Reading a nanobody interface one mutation at a time

The starting design is a nanobody of 119 residues, modelled against a DUF4177 domain-containing protein from Roseobacteraceae. It sits across a largely hydrophobic patch formed by a loop, a helix and neighbouring strands.

Target sequence: MKTYENEVMTFDPLSAKSMNSMPDKLREWGQAGFKVVSVVHANAEGRAGSNIHVFLTRESASGEEEDAA

Starting nanobody: QVQLVESGGGLVQAGGSLRLSCAASGITGIILWMGWYRQAPGKERELVAGILIGSGRTYYADSVKGRFTISRDNAKNTVYLQMNSLKPEDTAVYYCAALISDAEANFYWGQGTQVTVSS

In silico complex, binder last:
Amino acid sequence: MKTYENEVMTFDPLSAKSMNSMPDKLREWGQAGFKVVSVVHANAEGRAGSNIHVFLTRESASGEEEDAA
Amino acid sequence: QVQLVESGGGLVQAGGSLRLSCAASGITGIILWMGWYRQAPGKERELVAGILIGSGRTYYADSVKGRFTISRDNAKNTVYLQMNSLKPEDTAVYYCAALISDAEANFYWGQGTQVTVSS
Repeated sequence: MKTYENEVMTFDPLSAKSMNSMPDKLREWGQAGFKVVSVVHANAEGRAGSNIHVFLTRESASGEEEDAA
Repeated sequence: QVQLVESGGGLVQAGGSLRLSCAASGITGIILWMGWYRQAPGKERELVAGILIGSGRTYYADSVKGRFTISRDNAKNTVYLQMNSLKPEDTAVYYCAALISDAEANFYWGQGTQVTVSS
């Protein structure tokens, strides 16, 4: 049975610090085997309305290889 | 197959203006955000301007506020960067980027366009 690890990253699309880090963080998580399942913009006014949430999943690292070689 | 195609770069004298364009094609989802980054030799890539496609809210780096303006044409999936009062320190490769809610890479880069500002 496959198992999955799930993570959520949050970015402020109106923040340089946030958006400067986003491409590198996405690449780092991808290199760790995570893929993005969903990207949503929280559409509310004020501070909450500026967030982008990135949902990621990875098949568990303990998943089985049938090859023993 | 998302492609971001930049245009409008080139050589300009200090005090001059350029307008960059970035057209997105091959879109299979919703474009949430587009932005312009730049990278000068020996420096880290930095966000210059960004725009939320749905609301039109914008961000500008302090170094370009009052000189650069990002705008959008949603019918064409295109953003523009109007760059006025250019300085030699604005010399860099400018990259378009897009954040797209799709089942693929989600964050996309253009190939870059050189902007050179001579004194």

All structures and verdicts here come from computation, and no affinity has been measured. Residues are numbered sequentially along each chain, without an antibody numbering scheme.

The binder's CDR2 lies against the target loop around Pro13 and Leu14. In CDR1, Trp33 reaches the same loop and Leu32 touches target Val39. Framework residues Tyr37, Leu47 and Trp109 meet the target helix at Met19, Asn20 and Pro23, while CDR3 spans helix and strands. Each variant is made from the best design so far, the incumbent, and compared with it.

We begin in CDR3 with histidine in place of Leu99, which rests against target Met22, Val39 and Ile52. This mutation is predicted to weaken binding greatly, so leucine stays. The variant has no reliable pose to inspect, but a polar ring plausibly suits these three hydrophobic side chains poorly.

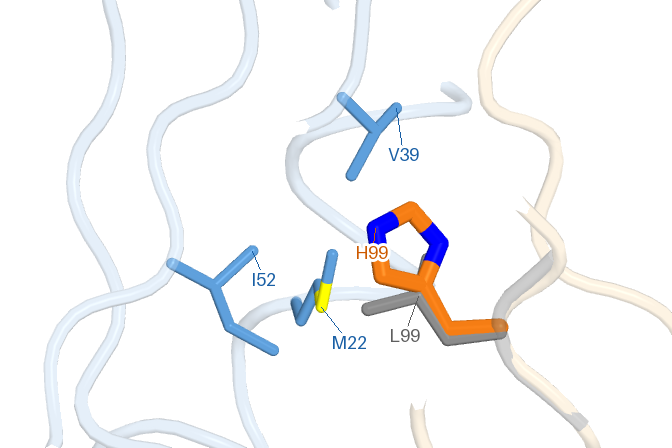
Histidine (orange) in place of Leu99 (gray), laid onto the earlier pose, with target Met22, Val39 and Ile52 in blue. Only one of the repeated predictions is pictured each time, with dashes for its possible hydrogen bonds; only those that persist from model to model count as bonds in the text.

Next comes phenylalanine in place of Asn106, a CDR3 residue touching target Val36 and Val39. The computed verdict is strongly detrimental, and the mutation is dropped. The binder cannot be placed with confidence. Although valines might seem to invite a hydrophobic partner, the ring may be too bulky here.

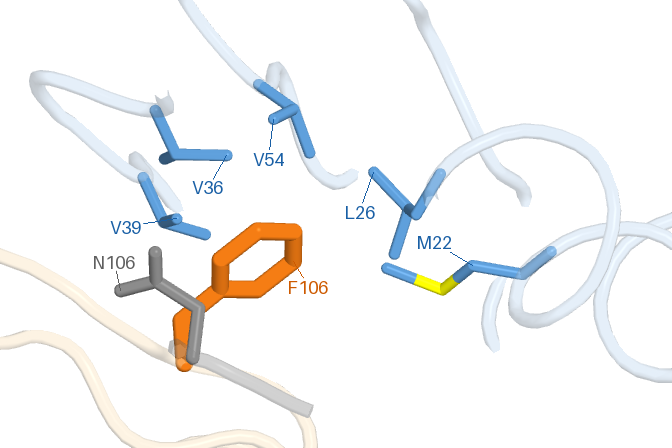
Phenylalanine in place of Asn106, with target Met22, Leu26, Val36, Val39 and Val54.

In CDR2, consider isoleucine in place of Leu52, which contacts target Pro13, Leu14 and His41. For predicted binding, this is beneficial, and the variant becomes the incumbent. Isoleucine keeps the same partners, while binder Leu47 loses contact with target Met19 and binder Phe107 with target Leu26. Branching nearer the backbone may improve the fit, but the contacts do not explain the gain.

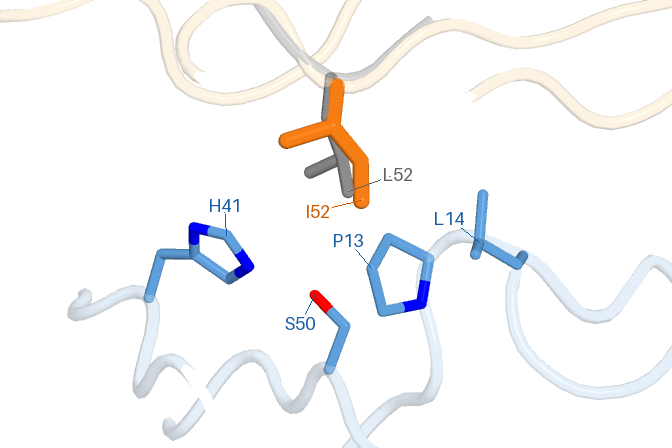
Isoleucine in place of binder Leu52, with target Pro13, Leu14, His41 and Ser50.

Now take leucine in place of Phe107, whose ring extends from CDR3 onto Met22 and Pro23 of the target helix. In the model, this variant performs far worse than the incumbent. Leucine reaches only Pro23, and the pose shifts. The binder gains helix contacts elsewhere, but its Trp33 loses both packing and a hydrogen bond with target Pro13. The broad ring at 107 probably helps set the whole binder's position.

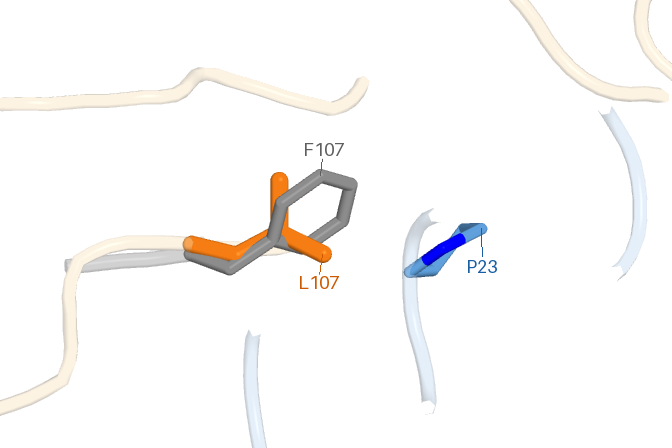
Leucine in place of Phe107, with the earlier binder laid onto the variant's pose beside target Pro23.

Another variant puts proline in place of Arg57, a CDR2 residue lying against target Leu14. Applied to this binder, the mutation is predicted to be detrimental, so arginine remains. The binder adopts a different pose, in which proline only grazes target His41. Losing arginine's long aliphatic stem could be responsible, as could proline's constraint on the backbone.

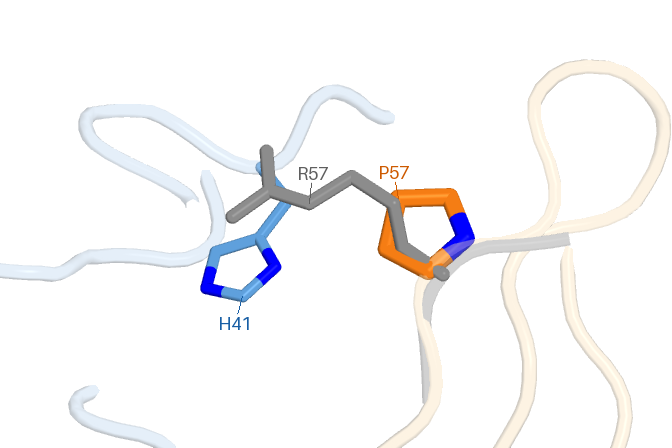
Proline in place of Arg57, with the earlier binder laid onto the variant's pose beside target His41.

Back in CDR3, we have proline in place of Ser101, which touches target Val39 and hydrogen-bonds to its backbone. In silico, this should lower affinity sharply, and it is not kept. The pose shifts, proline sits against target Lys35 and Val36, and binder Trp33 parts from target Pro13. A likely cause is that proline's side chain cannot hydrogen-bond to the strand, and its rigidity may also reshape the loop.

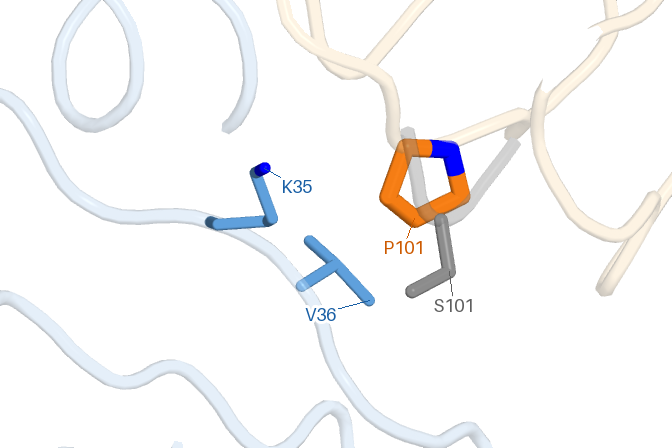
Proline in place of Ser101, with the earlier binder laid onto the variant's pose beside target Lys35 and Val36.

At the same contact with target Val39, try aspartate in place of Ser101. The mutation improves predicted binding and joins isoleucine at 52 in the incumbent. Aspartate preserves both the packing and the backbone hydrogen bond, while binder Leu32 gives up a contact it had with target His41. A carboxylate may accept that hydrogen bond more strongly than a hydroxyl, though the contacts alone cannot establish this.

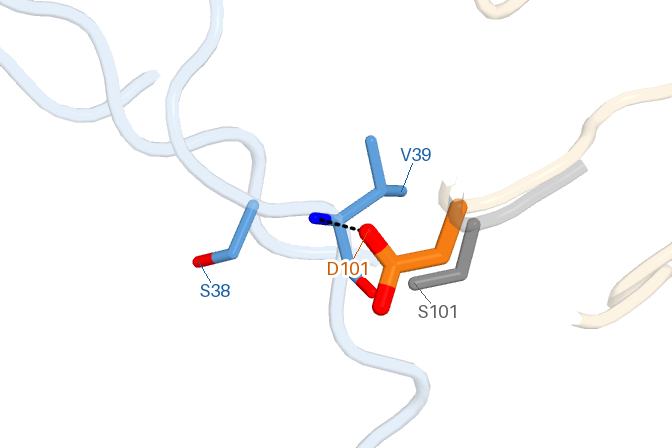
Aspartate in place of Ser101, with target Ser38 and Val39.

Turn to CDR1 and serine in place of Trp33. The tryptophan lies against target Pro13 and Met19 and hydrogen-bonds to the Pro13 backbone. The computed verdict is heavily detrimental, leaving the incumbent unchanged. No dependable pose emerges, but serine is presumably too small to bridge the target's loop and helix.

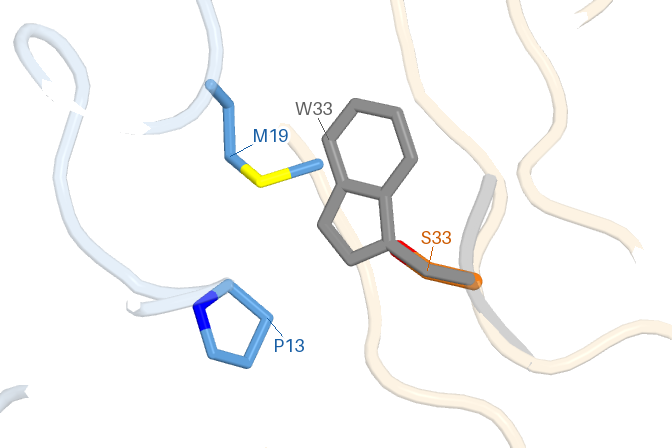
Serine in place of Trp33, laid onto the earlier pose, with target Pro13 and Met19.

Arginine in place of Trp33 offers those same partners a long, charged side chain. For modelled binding, this is severely detrimental, and tryptophan stays. The pose is again uncertain. Since arginine has reach and can donate hydrogen bonds, the two results suggest that the flat, hydrophobic face of the indole matters.

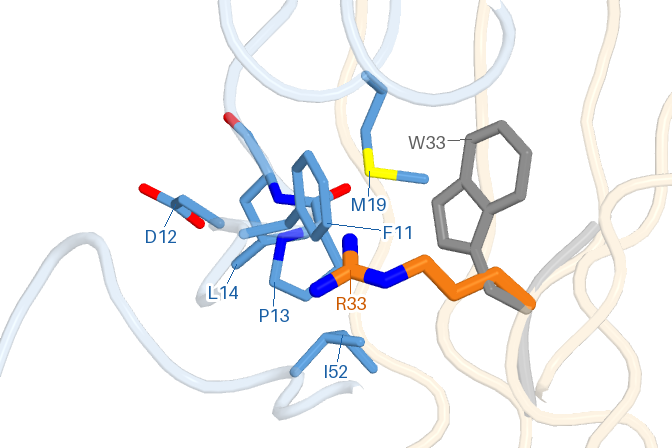
Arginine in place of Trp33, laid onto the earlier pose, with target Phe11, Asp12, Pro13, Leu14, Met19 and Ile52.

With arginine in place of Leu99, we revisit the contact with target Met22, Val39 and Ile52. This variant is predicted to perform far worse than the incumbent. It finds no convincing placement. Burying a charge is costly, and together with histidine it suggests that this cluster needs a nonpolar partner.

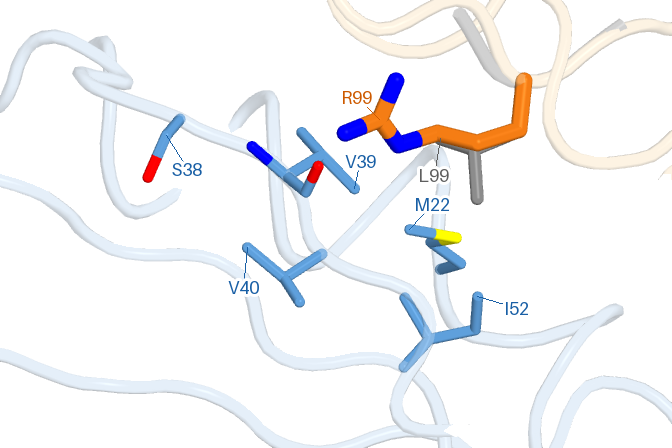
Arginine in place of Leu99, laid onto the earlier pose, with target Met22, Ser38, Val39, Val40 and Ile52.

Glutamine in place of Asn106 adds one methylene to the side chain that meets target Val36 and Val39. In this binder, the mutation is predicted to be very detrimental, and it is set aside. Glutamine makes no consistent target contact, and binder Asp101 loses its hydrogen bond to Val39. Keeping the amide is apparently insufficient when its reach changes.

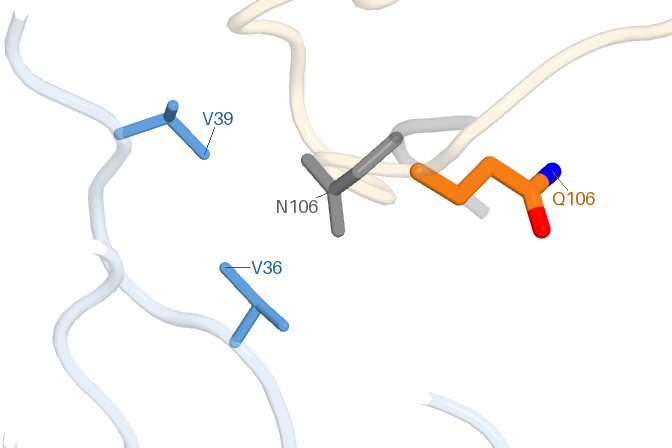
Glutamine in place of Asn106, with target Val36 and Val39.

Next is alanine in place of Asp101, which packs against target Val39 and bonds to its backbone. By computation, this should lower affinity, so aspartate is retained. Alanine still touches Val39 but makes no hydrogen bond. As with proline, the result points to the value of a polar side chain that can engage the strand.

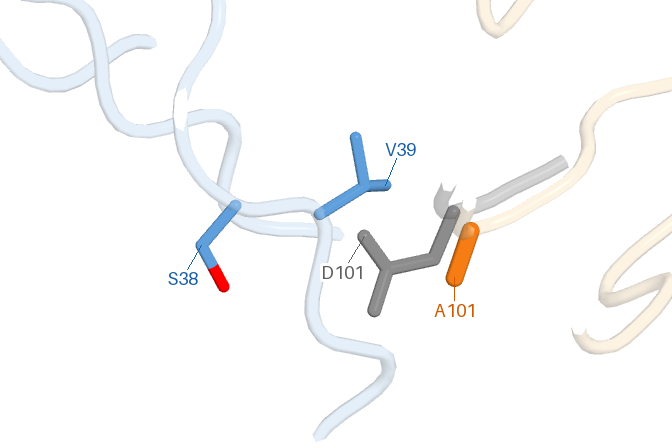
Alanine in place of Asp101, with target Ser38 and Val39.

Glycine in place of Asn106 puts the smallest residue at the contact with target Val36 and Val39. It greatly weakens predicted binding and is discarded. Glycine has no stable contact with the target, so the cost probably comes from lost packing, perhaps with a floppier CDR3.

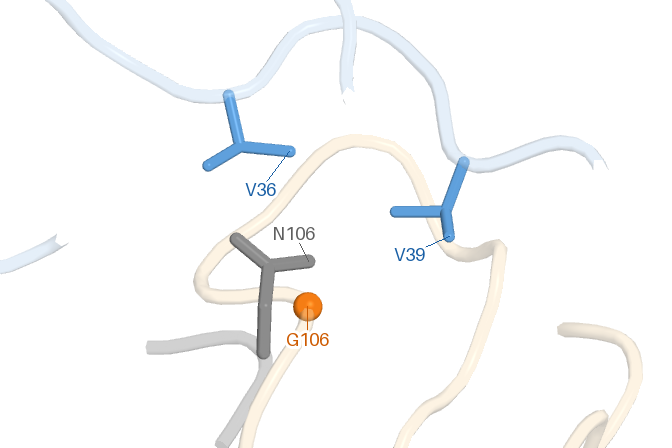
Glycine in place of Asn106, with target Val36 and Val39.

Glutamate in place of Asn106 brings an acidic group to the same two valines. The modelled verdict is strongly detrimental, and asparagine stays. Glutamate does not settle against the target, and although binder Ala105 picks up target Val36, binder Asp101 loses its hydrogen bond. Neutral glutamine behaves similarly, which implicates length more than charge.

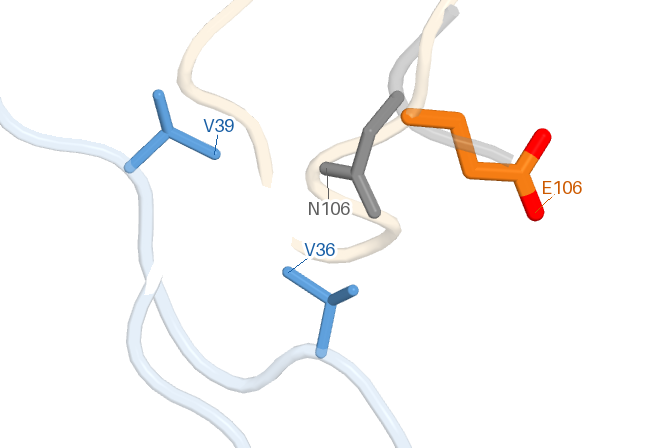
Glutamate in place of Asn106, with target Val36 and Val39.

In CDR2, take valine in place of Tyr59, which covers target Leu14 and Ala16. For predicted binding, the mutation is detrimental, so tyrosine remains. Valine touches both residues as well as target Ser15, and the binder adds contacts along the helix, but its Asp101 no longer hydrogen-bonds to target Val39. That loss may outweigh the added contacts.

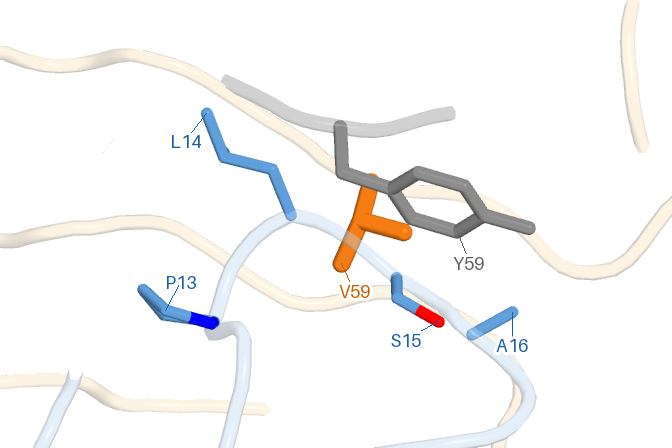
Valine in place of Tyr59, with target Pro13, Leu14, Ser15 and Ala16.

Now consider serine in place of Phe107, the ring resting on target Met22 and Pro23. Against the target, this variant is computed to perform far worse than the incumbent. Its pose cannot be assigned reliably. Read alongside leucine, serine suggests that this position needs a large hydrophobic surface, probably an aromatic one.

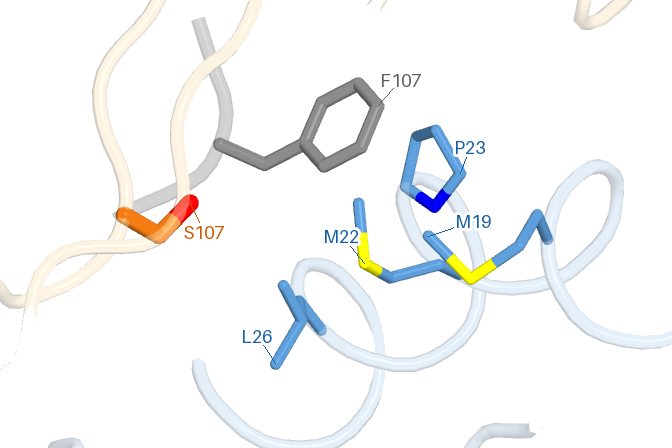
Serine in place of Phe107, laid onto the earlier pose, with target Met19, Met22, Pro23 and Leu26.

The best design overall carries isoleucine in place of Leu52 and aspartate in place of Ser101. It ranks far above the start in predicted binding, and its interface is modelled with moderate confidence.

Final nanobody: QVQLVESGGGLVQAGGSLRLSCAASGITGIILWMGWYRQAPGKERELVAGIIIGSGRTYYADSVKGRFTISRDNAKNTVYLQMNSLKPEDTAVYYCAALIDDAEANFYWGQGTQVTVSS

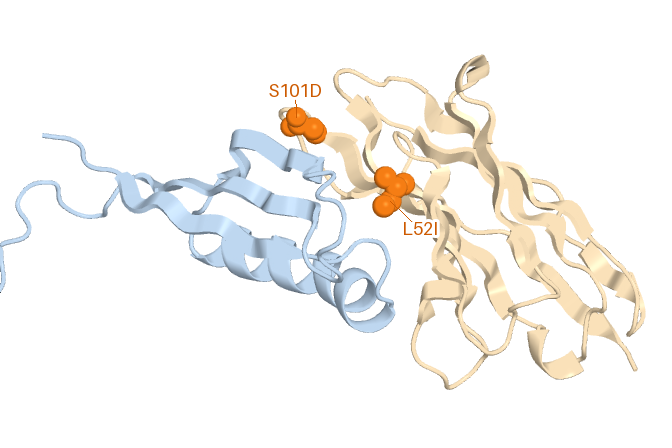
The whole final complex, with the target pale blue, the binder pale orange and the side chains that differ from the start as orange spheres.

The predictions favor a binder that covers this target's hydrophobic patch and hydrogen-bonds to its exposed backbone. The packing appears to rest on binder Trp33 against target Pro13 and Met19, nonpolar Leu99 against target Met22, Val39 and Ile52, and aromatic Phe107 on the helix. Along the strand, they favor aspartate at binder position 101, bonded to the backbone of target Val39, and compact asparagine at 106, where every replacement tried fares much worse. Over the target loop, they prefer isoleucine at binder position 52, with Arg57 and Tyr59 retained. They disfavor shrinking the aromatics at 33, 59 and 107, putting polar or charged replacements at 33 or 99, introducing proline at 57 or 101, and changing the size of the side chain at 106.